Side-chain edits in a minibinder against a Saccharopolyspora anti-anti-sigma factor

The target was an anti-anti-sigma factor from Saccharopolyspora, or possibly one domain of it: MPFAEFGRTEVPAPRTERSAEDLAPKAEKLSLRTTRPAPGVIVIEAAGILDMNSATQFAEAVRAHLTAATRTAVLDLSGLSFLSTDGVVVLMEAGHRALMRQANLVLVSQNRIVDRLLGILDITDRFTYASTADAAISAADATPALGEPVSRL

The starting binder was a 93-residue miniprotein: DFYFYYLESNGVVLILMAGPNKKGDLILIVSLARNGRRRTLILKAPKGDERAHRAAEREAIRFLRRLLREAGVEDLEEIVRRYAEAIREVRAQ

Predicted structure:
């Protein structure tokens, strides 16, 4: 009988002490930055740890910024150092919210941790990907380059 | 397509999902956030393995009921009933 074993936890993160040899780097927190590089386009950049303790913060940021005016939401996950199954759940929530608003959701992940976990679950195809945030923004702001022919300009 | 249920009430955020992955495996997701923490169960059962599908459903429902009870959700049995029905609908595809 197969089970998904990643990220299943009922135990709160310990907060009892801070060991000197285990001094957590500043990246253990989740850092979010939101920009609006074009009309109807938002970029949410996530760095650090997306887990049971930070997943709510991420989900709230998506909910706050993915509005009726949004046509494309870019989630830049390239800065993540860790992703749990709690993080996967809120990524899937973001995808559903985008669908409900008829918006595109694009992941920028260039990140083996994200790609590996999505692959283990066999849900990679649930998302649209771009190689960089700039590529995702350019595709979303679908203005043809001046030199690019439209078939045979 | 994936069944998706979202509830946010009284400091509780609940997410339930059910659906096939690309290979046709049954994916079940039960996730509840409360008091700044999220508890999640993700189950994958192979396509065509009815014993695994029934076992995954039982485990997901047991976990969901426990989380809803601990969180004091008033409509817990209705939520559980809807998710069980959704899982069976996904399995019937």
């Amino acid at each position: 009988m197969p089970f998904a074993e990643f990220g299943r936890t009922e135990v709160p993160a310990p907060r009892t002490e801070r060991s000197a040899e285990d001094l957590a780097p500043k990246a253990e927190k989740l850092s979010l930055r939101t920009t609006r590089p074009a009309p109807g386009v938002i970029v949410i950049e996530a760095a650090g740890i997306l887990d049971m303790n930070s997943a709510t913060q991420f989900a709230e940021a998506v909910r706050a910024h993915l509005t009726a005016a949004t046509r494309t939401a870019v989630l830049d996950l390239s800065g993540l150092s860790f992703l749990s199954t709690d993080g996967v759940v809120v990524l899937m929530e973001a995808g559903h919210r985008a669908l409900m608003r008829q918006a595109n959701l694009v992941l920028v992940s260039q990140n083996r941790i994200v790609d590996r976990l999505l692959g283990i679950l066999d849900i990679t195809d649930r998302f649209t990907y771009a190689s960089t945030a700039d590529a995702a923004i350019s595709a979303a702001d679908a203005t043809p380059a001046l030199g690019e022919p439209v078939s045979r300009l | 397509d994936f069944y998706f249920y979202y509830l946010e009430s009284n400091g509780v955020v609940l997410i339930l999902m059910a659906g096939p992955n690309k290979k046709g495996d049954l994916i079940l997701i039960v996730s509840l956030a409360r008091n700044g923490r999220r508890r999640t169960l993700i189950l994958k059962a192979p396509k065509g393995d009815e014993r695994a599908h029934r076992a995954a459903e039982r485990e997901a429902i047991r976990f969901l009921r426990r989380l809803l009870r601990e969180a004091g959700v008033e409509d817990l049995e209705e939520i559980v009933r809807r998710y069980a029905e959704a899982i069976r609908e996904v399995r019937a595809q």

The site was mostly helical. Target residues T85, V89, M92 and L121 offered largely nonpolar surface, interspersed with D86, E93, H96 and R126, while M52 and D122 lay in loops. The binder met them with four strands and nearby loops. All structures and binding outcomes here were estimated by computation, and none was measured. Each trial edited the best design so far, called the template, and was compared with it.

Trial 1 made F2Q/R37E. The binder's loop residue F2 had rested on target M92 and R126, and R37, in strand 4, on target M52. Taken as a whole, the variant was predicted to bind far less tightly than the template. It could not be placed reliably on the target. Losing an aromatic ring or reversing a charge could each have been responsible.

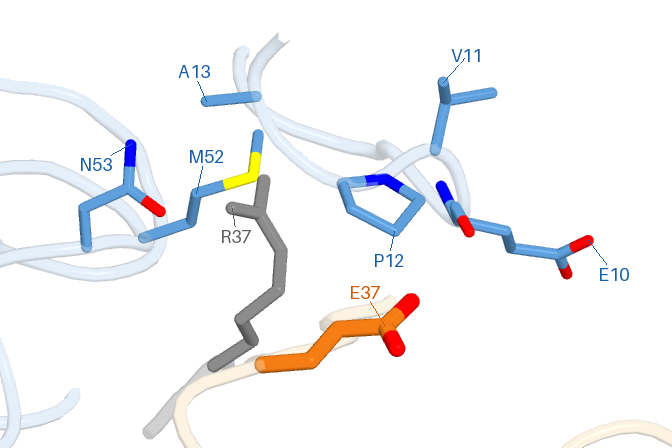
Overlay of R37E near target M52 and N53, with the old side chain gray, the new one orange and target residues blue. Each close-up shows one of several predicted models, with close polar atoms joined by dashes; the description keeps to bonds found in a majority of the models.

Trial 2 made M17V in strand 2, where the methionine had leaned on target M92. It seemed from the prediction that the variant bound more strongly, and it became the template. Valine kept the M92 contact. Binder F4 now reached M92 too, and the backbones of P20 and K22 gained hydrogen bonds to target R126 and D122, although I29 left target V89. A shorter, strand-favoring side chain may have let its neighbors settle closer.

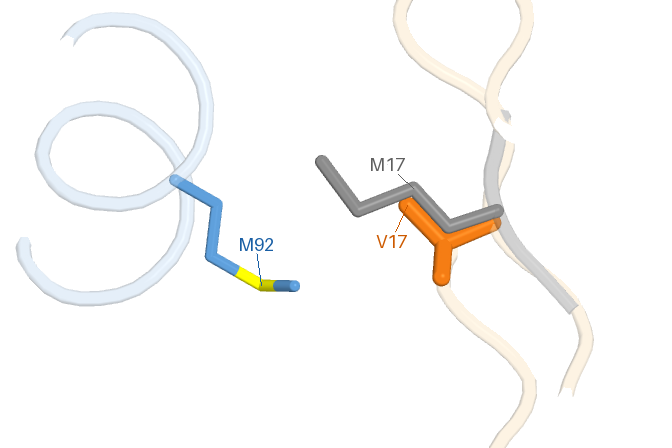
Overlay of M17V beside target M92.

Trial 3 made F4M in strand 1, replacing a ring that lay against target M92 and H96. The computed consequence was greatly weakened binding. No dependable bound arrangement emerged. Since methionine is also nonpolar, this position probably needed the flat, rigid shape of the ring as well as its hydrophobicity.

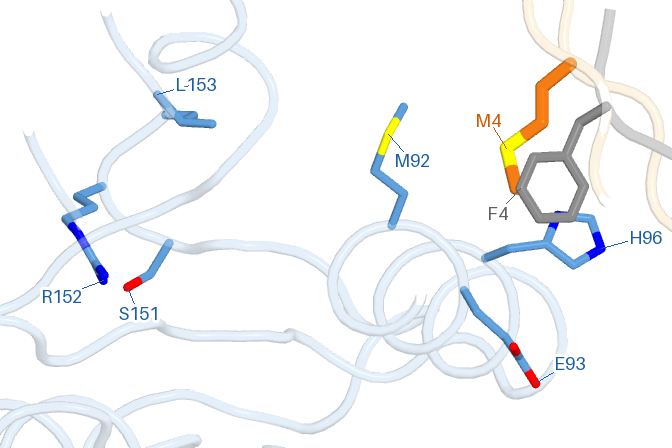
F4M with target M92, E93 and H96.

Trial 4 made Y6D/I42R. In strand 1, Y6 had touched target E93 and hydrogen-bonded to R97; in strand 4, I42 had sat against target T85 and L121. Once both edits were made, the binder was expected to grip far more loosely than the template. Its position became uncertain. Aspartate beside a glutamate and arginine against a largely nonpolar patch were both plausible causes.

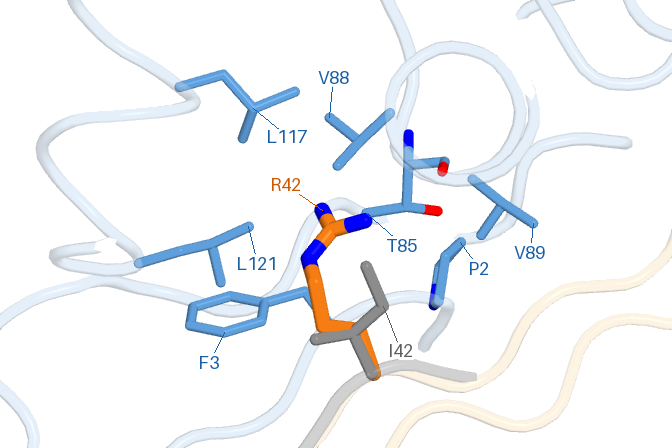
Overlay of I42R near target T85, V88, V89 and L121.

Trial 5 made V17Y/P46R. Binder V17 had contacted target M92, while loop residue P46 had no lasting partner. For this pair, predicted binding worsened sharply. Tyrosine still met M92 and the arginine found no steady contact, but the binder shifted. Its F2 left target M92 and R126, and its N21 lost a hydrogen bond to the backbone of target L121. Tyrosine may have been too bulky, though removing the proline could also have disturbed the loop.

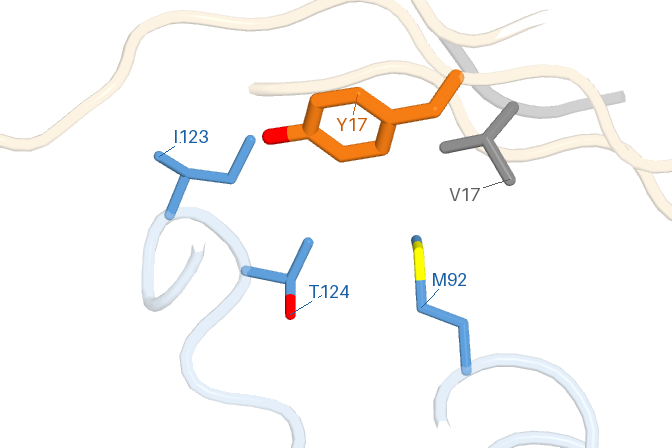
V17Y with target M92, I123 and T124.

Trial 6 made F4P/Y5H in strand 1. F4 had covered target M92 and H96, whereas Y5 made no consistent contact. Edited this way, the binder was predicted to bind much less strongly. Proline only grazed H96, the new histidine stayed unengaged, and binder N21 and K22 lost their hydrogen bonds to the target backbone. Proline lacks both an aromatic ring and the backbone NH used in strand pairing, which made it the likelier culprit, though it was not tested alone.

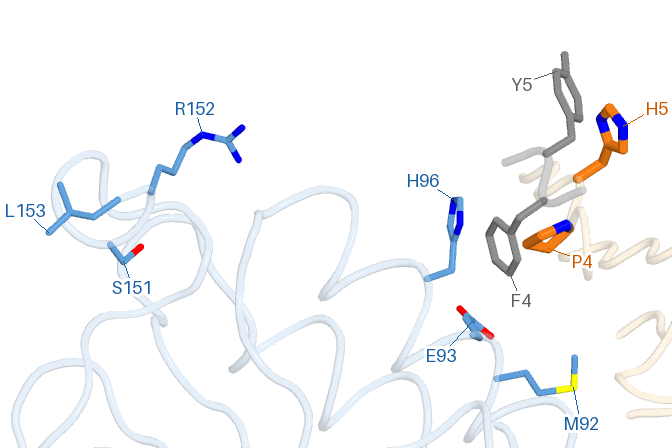
F4P/Y5H with target M92, E93 and H96.

Trial 7 made S31F/I42M. S31, in strand 3, had touched target V89, and binder I42 had touched target T85 and L121. Taken together, the edits gave much looser predicted binding than the template. The modelling yielded no trustworthy complex. There may have been no room for a ring in the serine's place, or methionine may have fitted less well than branched isoleucine.

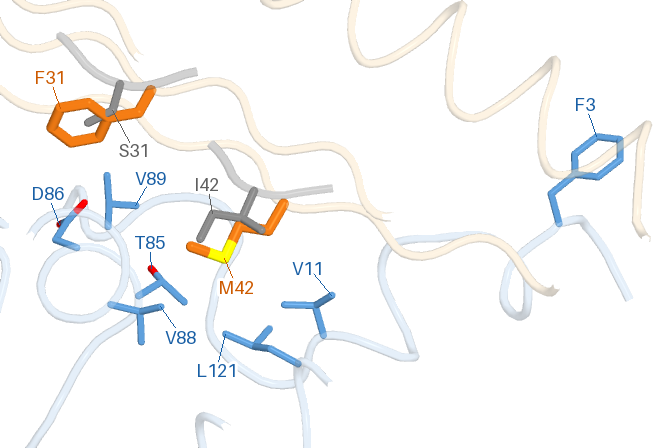
S31F/I42M with target T85, D86, V89 and L121.

Trial 8 made R39N in strand 4, where the arginine had only brushed target D86. In the prediction, this variant seemed to bind far less strongly than the template. Asparagine lightly touched target M52 and D86, the binder shifted, and its R37 lost a salt bridge to target E21. These modest changes did not clearly explain so large a loss.

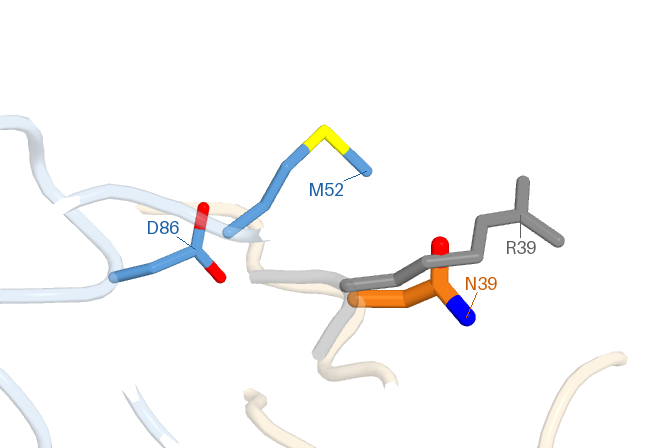
R39N with target M52 and D86.

Trial 9 made F4Q/A55F. Binder F4 had pressed on target M92 and H96, while the binder's A55, in helix 1, had no regular partner. The modelled consequence was a large loss of binding, with no reliable placement on the target. Polar glutamine was probably a poor substitute for the ring, although added bulk in the helix might also have strained the fold.

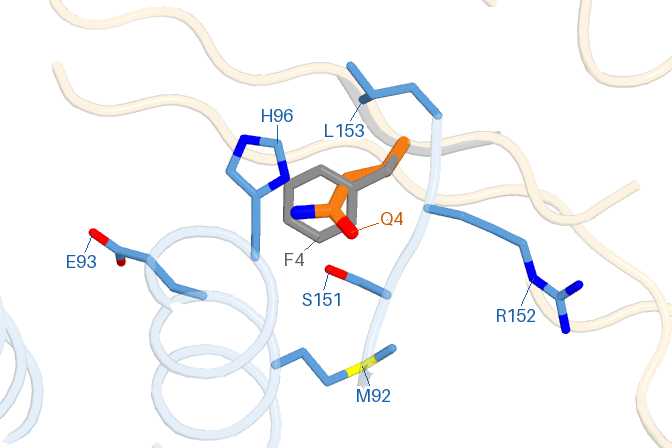
Overlay of F4Q near target M92, E93 and H96.

Trial 10 made F4R/P46K, replacing the ring on target M92 and H96 along with the binder's unengaged loop proline. With these edits in place, the expected grip was far looser than the template's. The complex was too uncertain to assign contacts. A flexible, charged side chain presumably could not reproduce the ring's packing, but the effect of P46K could not be separated.

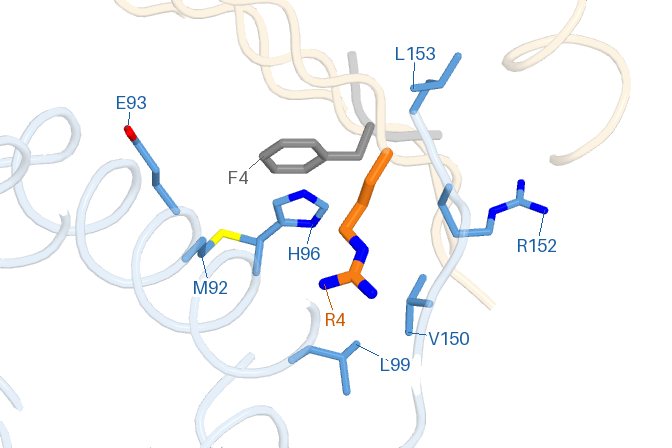
F4R with target M92, E93, H96 and L99.

Trial 11 made Y6W/A56K. Binder Y6 had lain against target E93 and hydrogen-bonded to R97, while A56, in the binder's helix 1, had no stable contact. Here computed binding worsened greatly, and no convincing bound position was found. Tryptophan is aromatic but larger than tyrosine and lacks its hydroxyl, so it may have fitted poorly. The lysine could equally have unsettled the helix's packing.

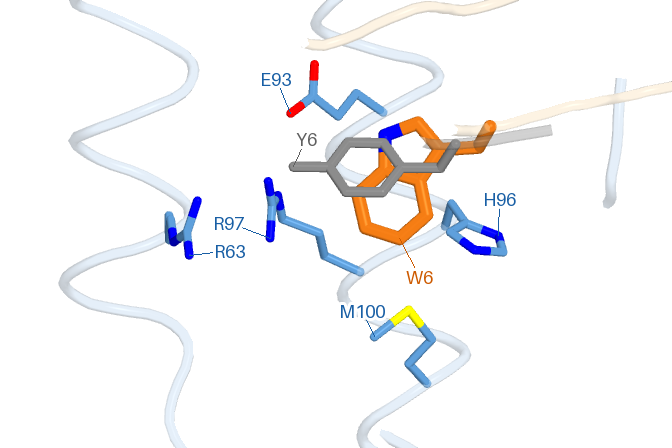
Y6W with target R63, E93, H96 and R97.

Trial 12 made K23R in a binder loop, where lysine had lain against target D122 and formed a salt bridge with it. With this one edit, the binder was predicted to bind much less strongly. Arginine scarcely reached D122. Binder N21 and K22 lost their hydrogen bonds to the target backbone and R37 lost its salt bridge, though F2 gained a contact with target L153. The charge was unchanged, so the loop probably depended on lysine's particular length and shape.

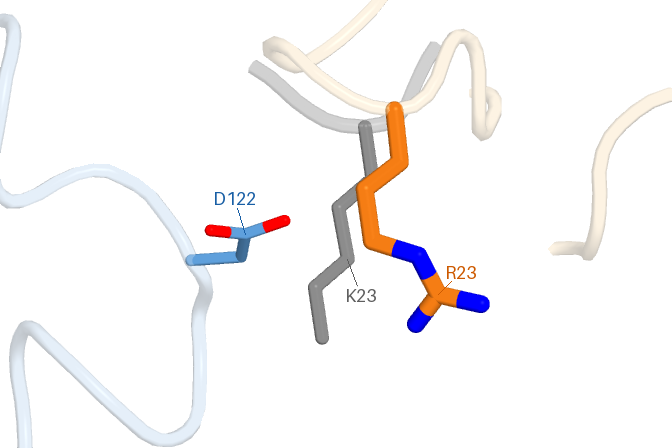
K23R beside target D122.

Trial 13 made F4D, putting an acid in place of the ring on target M92 and H96. Taken alone, the edit was expected to leave the binder far less tightly bound than the template. Aspartate hydrogen-bonded to H96 and formed a salt bridge with target R126, and the shifted binder gained polar contacts elsewhere. However, binder F2, Y6 and I15 came away from target M92, E93 and V89, respectively. The new polar bonds apparently could not repay the lost packing.

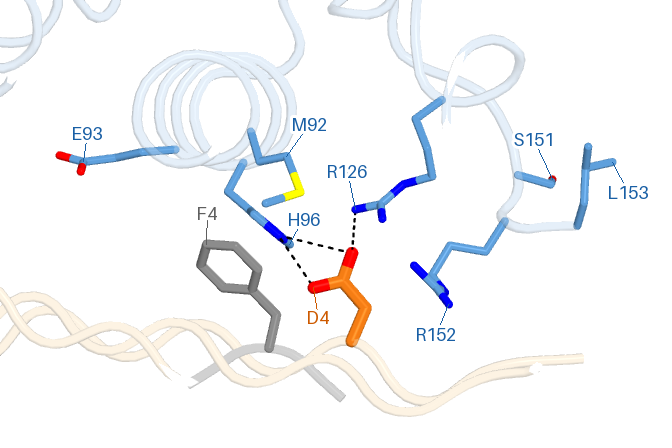
F4D with target M92, E93, H96 and R126.

Trial 14 made Y5L/L43V. Y5, in strand 1, had no persistent contact, and L43, in strand 4, had just skimmed target A4 and F6. As modelled, the variant seemed to bind more strongly, and it became the template. Neither new side chain held on to the target. The binder shifted, and its R37 lost the salt bridge to target E21, suggesting that this bond was dispensable. The contacts did not explain the gain, which may have arisen within the binder's own sheet.

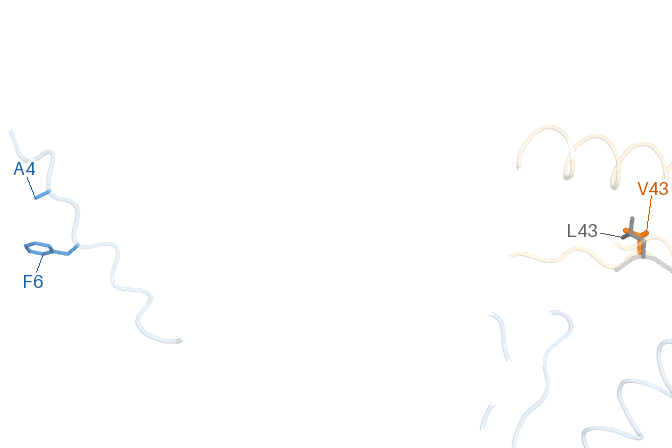
L43V with target A4 and F6.

Trial 15 made R38M/V43L in strand 4, the second edit restoring the original leucine. R38 had shared a backbone hydrogen bond with target M52 and touched target A55, D86 and V90; V43 had no steady partner. The predicted consequence was strengthened binding, and both edits entered the template. Methionine kept the backbone bond and lay against target A55, D86 and V89, while the leucine stayed unengaged. As the binder shifted, its Y6, R37 and I42 reached target R63, M52 and V88, respectively, though F4 left target M92 and Y6 lost its bond to target R97. Methionine plausibly suited this partly nonpolar patch, but neither edit was tested alone.

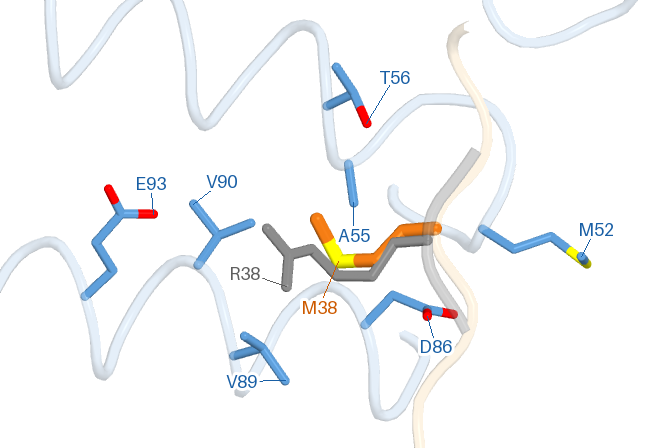
R38M with target M52, A55, D86, V89 and V90.

Trial 16 made F2W/R37N. Binder F2 had rested on target M92 and R126, and binder R37 on target M52. Once edited, the binder was expected to grip about as tightly as the template, which was retained. Tryptophan kept both contacts and added target I123, while asparagine only glanced off target M52, N53 and T56. Both edits may have been neutral, or a gain may have offset a loss.

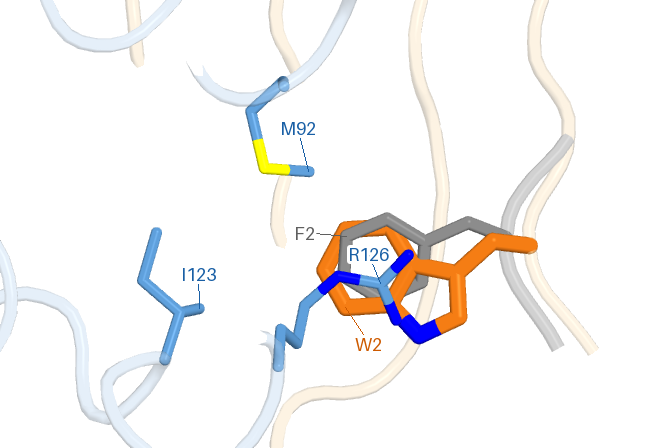
Overlay of F2W near target M92, I123 and R126.

Trial 17 made F4N/A33M. In this template, binder F4 lay on target E93 and H96, and A33, in strand 3, faintly touched target T56. So edited, the binder was computed to bind far less strongly. It took up a different position, with methionine against target T56 and A59 and asparagine hardly reaching target M92 and R126. Loss of the ring was again the likely cause, though the methionine may have helped displace the binder.

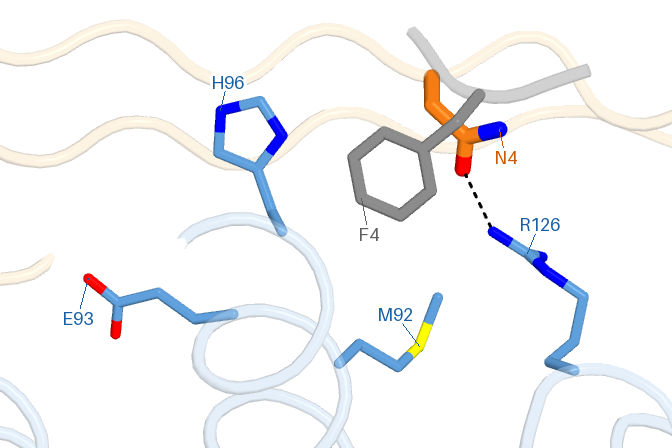
F4N with target M92, E93, H96 and R126.

The best design came from trial 15. It differed from the start by Y5L/M17V/R38M and was predicted to bind far more strongly, with a confidently modelled interface.

Its sequence was: DFYFLYLESNGVVLILVAGPNKKGDLILIVSLARNGRMRTLILKAPKGDERAHRAAEREAIRFLRRLLREAGVEDLEEIVRRYAEAIREVRAQ

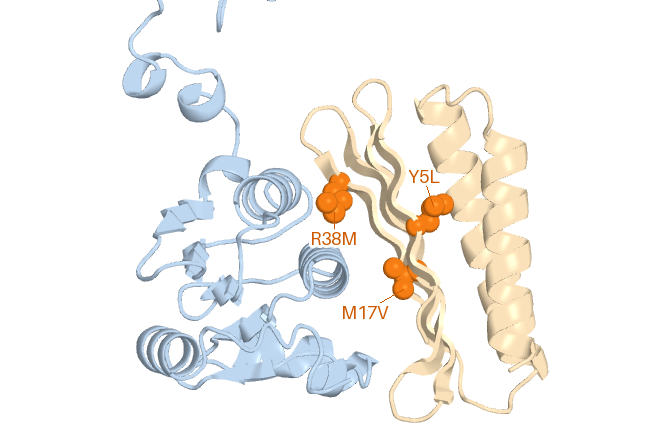
The final complex, with the target pale blue, the binder pale orange and side chains that differ from the start as orange spheres.

The predictions favored a binder that laid aromatic side chains along target M92, E93, H96 and R126. The clearest preference was for phenylalanine at binder position 4, since every variant lacking it fared far worse. Position 2 accommodated phenylalanine or tryptophan, and position 6 was best left as tyrosine, although both were tested only in paired edits. Binder I15, S31, T40 and I42 covered the region around target T85 and V89. Compact valine was favored at position 17 and, less certainly, methionine at 38 and leucine at 5.

Around this packing, the favored design kept precise polar contacts: the backbone of binder M38 with target M52, T40 with target D86, and N21, K22, K23 and K44 with the target stretch from I120 to D122. The predictions argued against exchanging K23 for arginine or R39 for asparagine, and against trading ring packing for salt bridges. Paired edits also suggested avoiding large rings at binder positions 17 and 31 and charges at 6 and 42.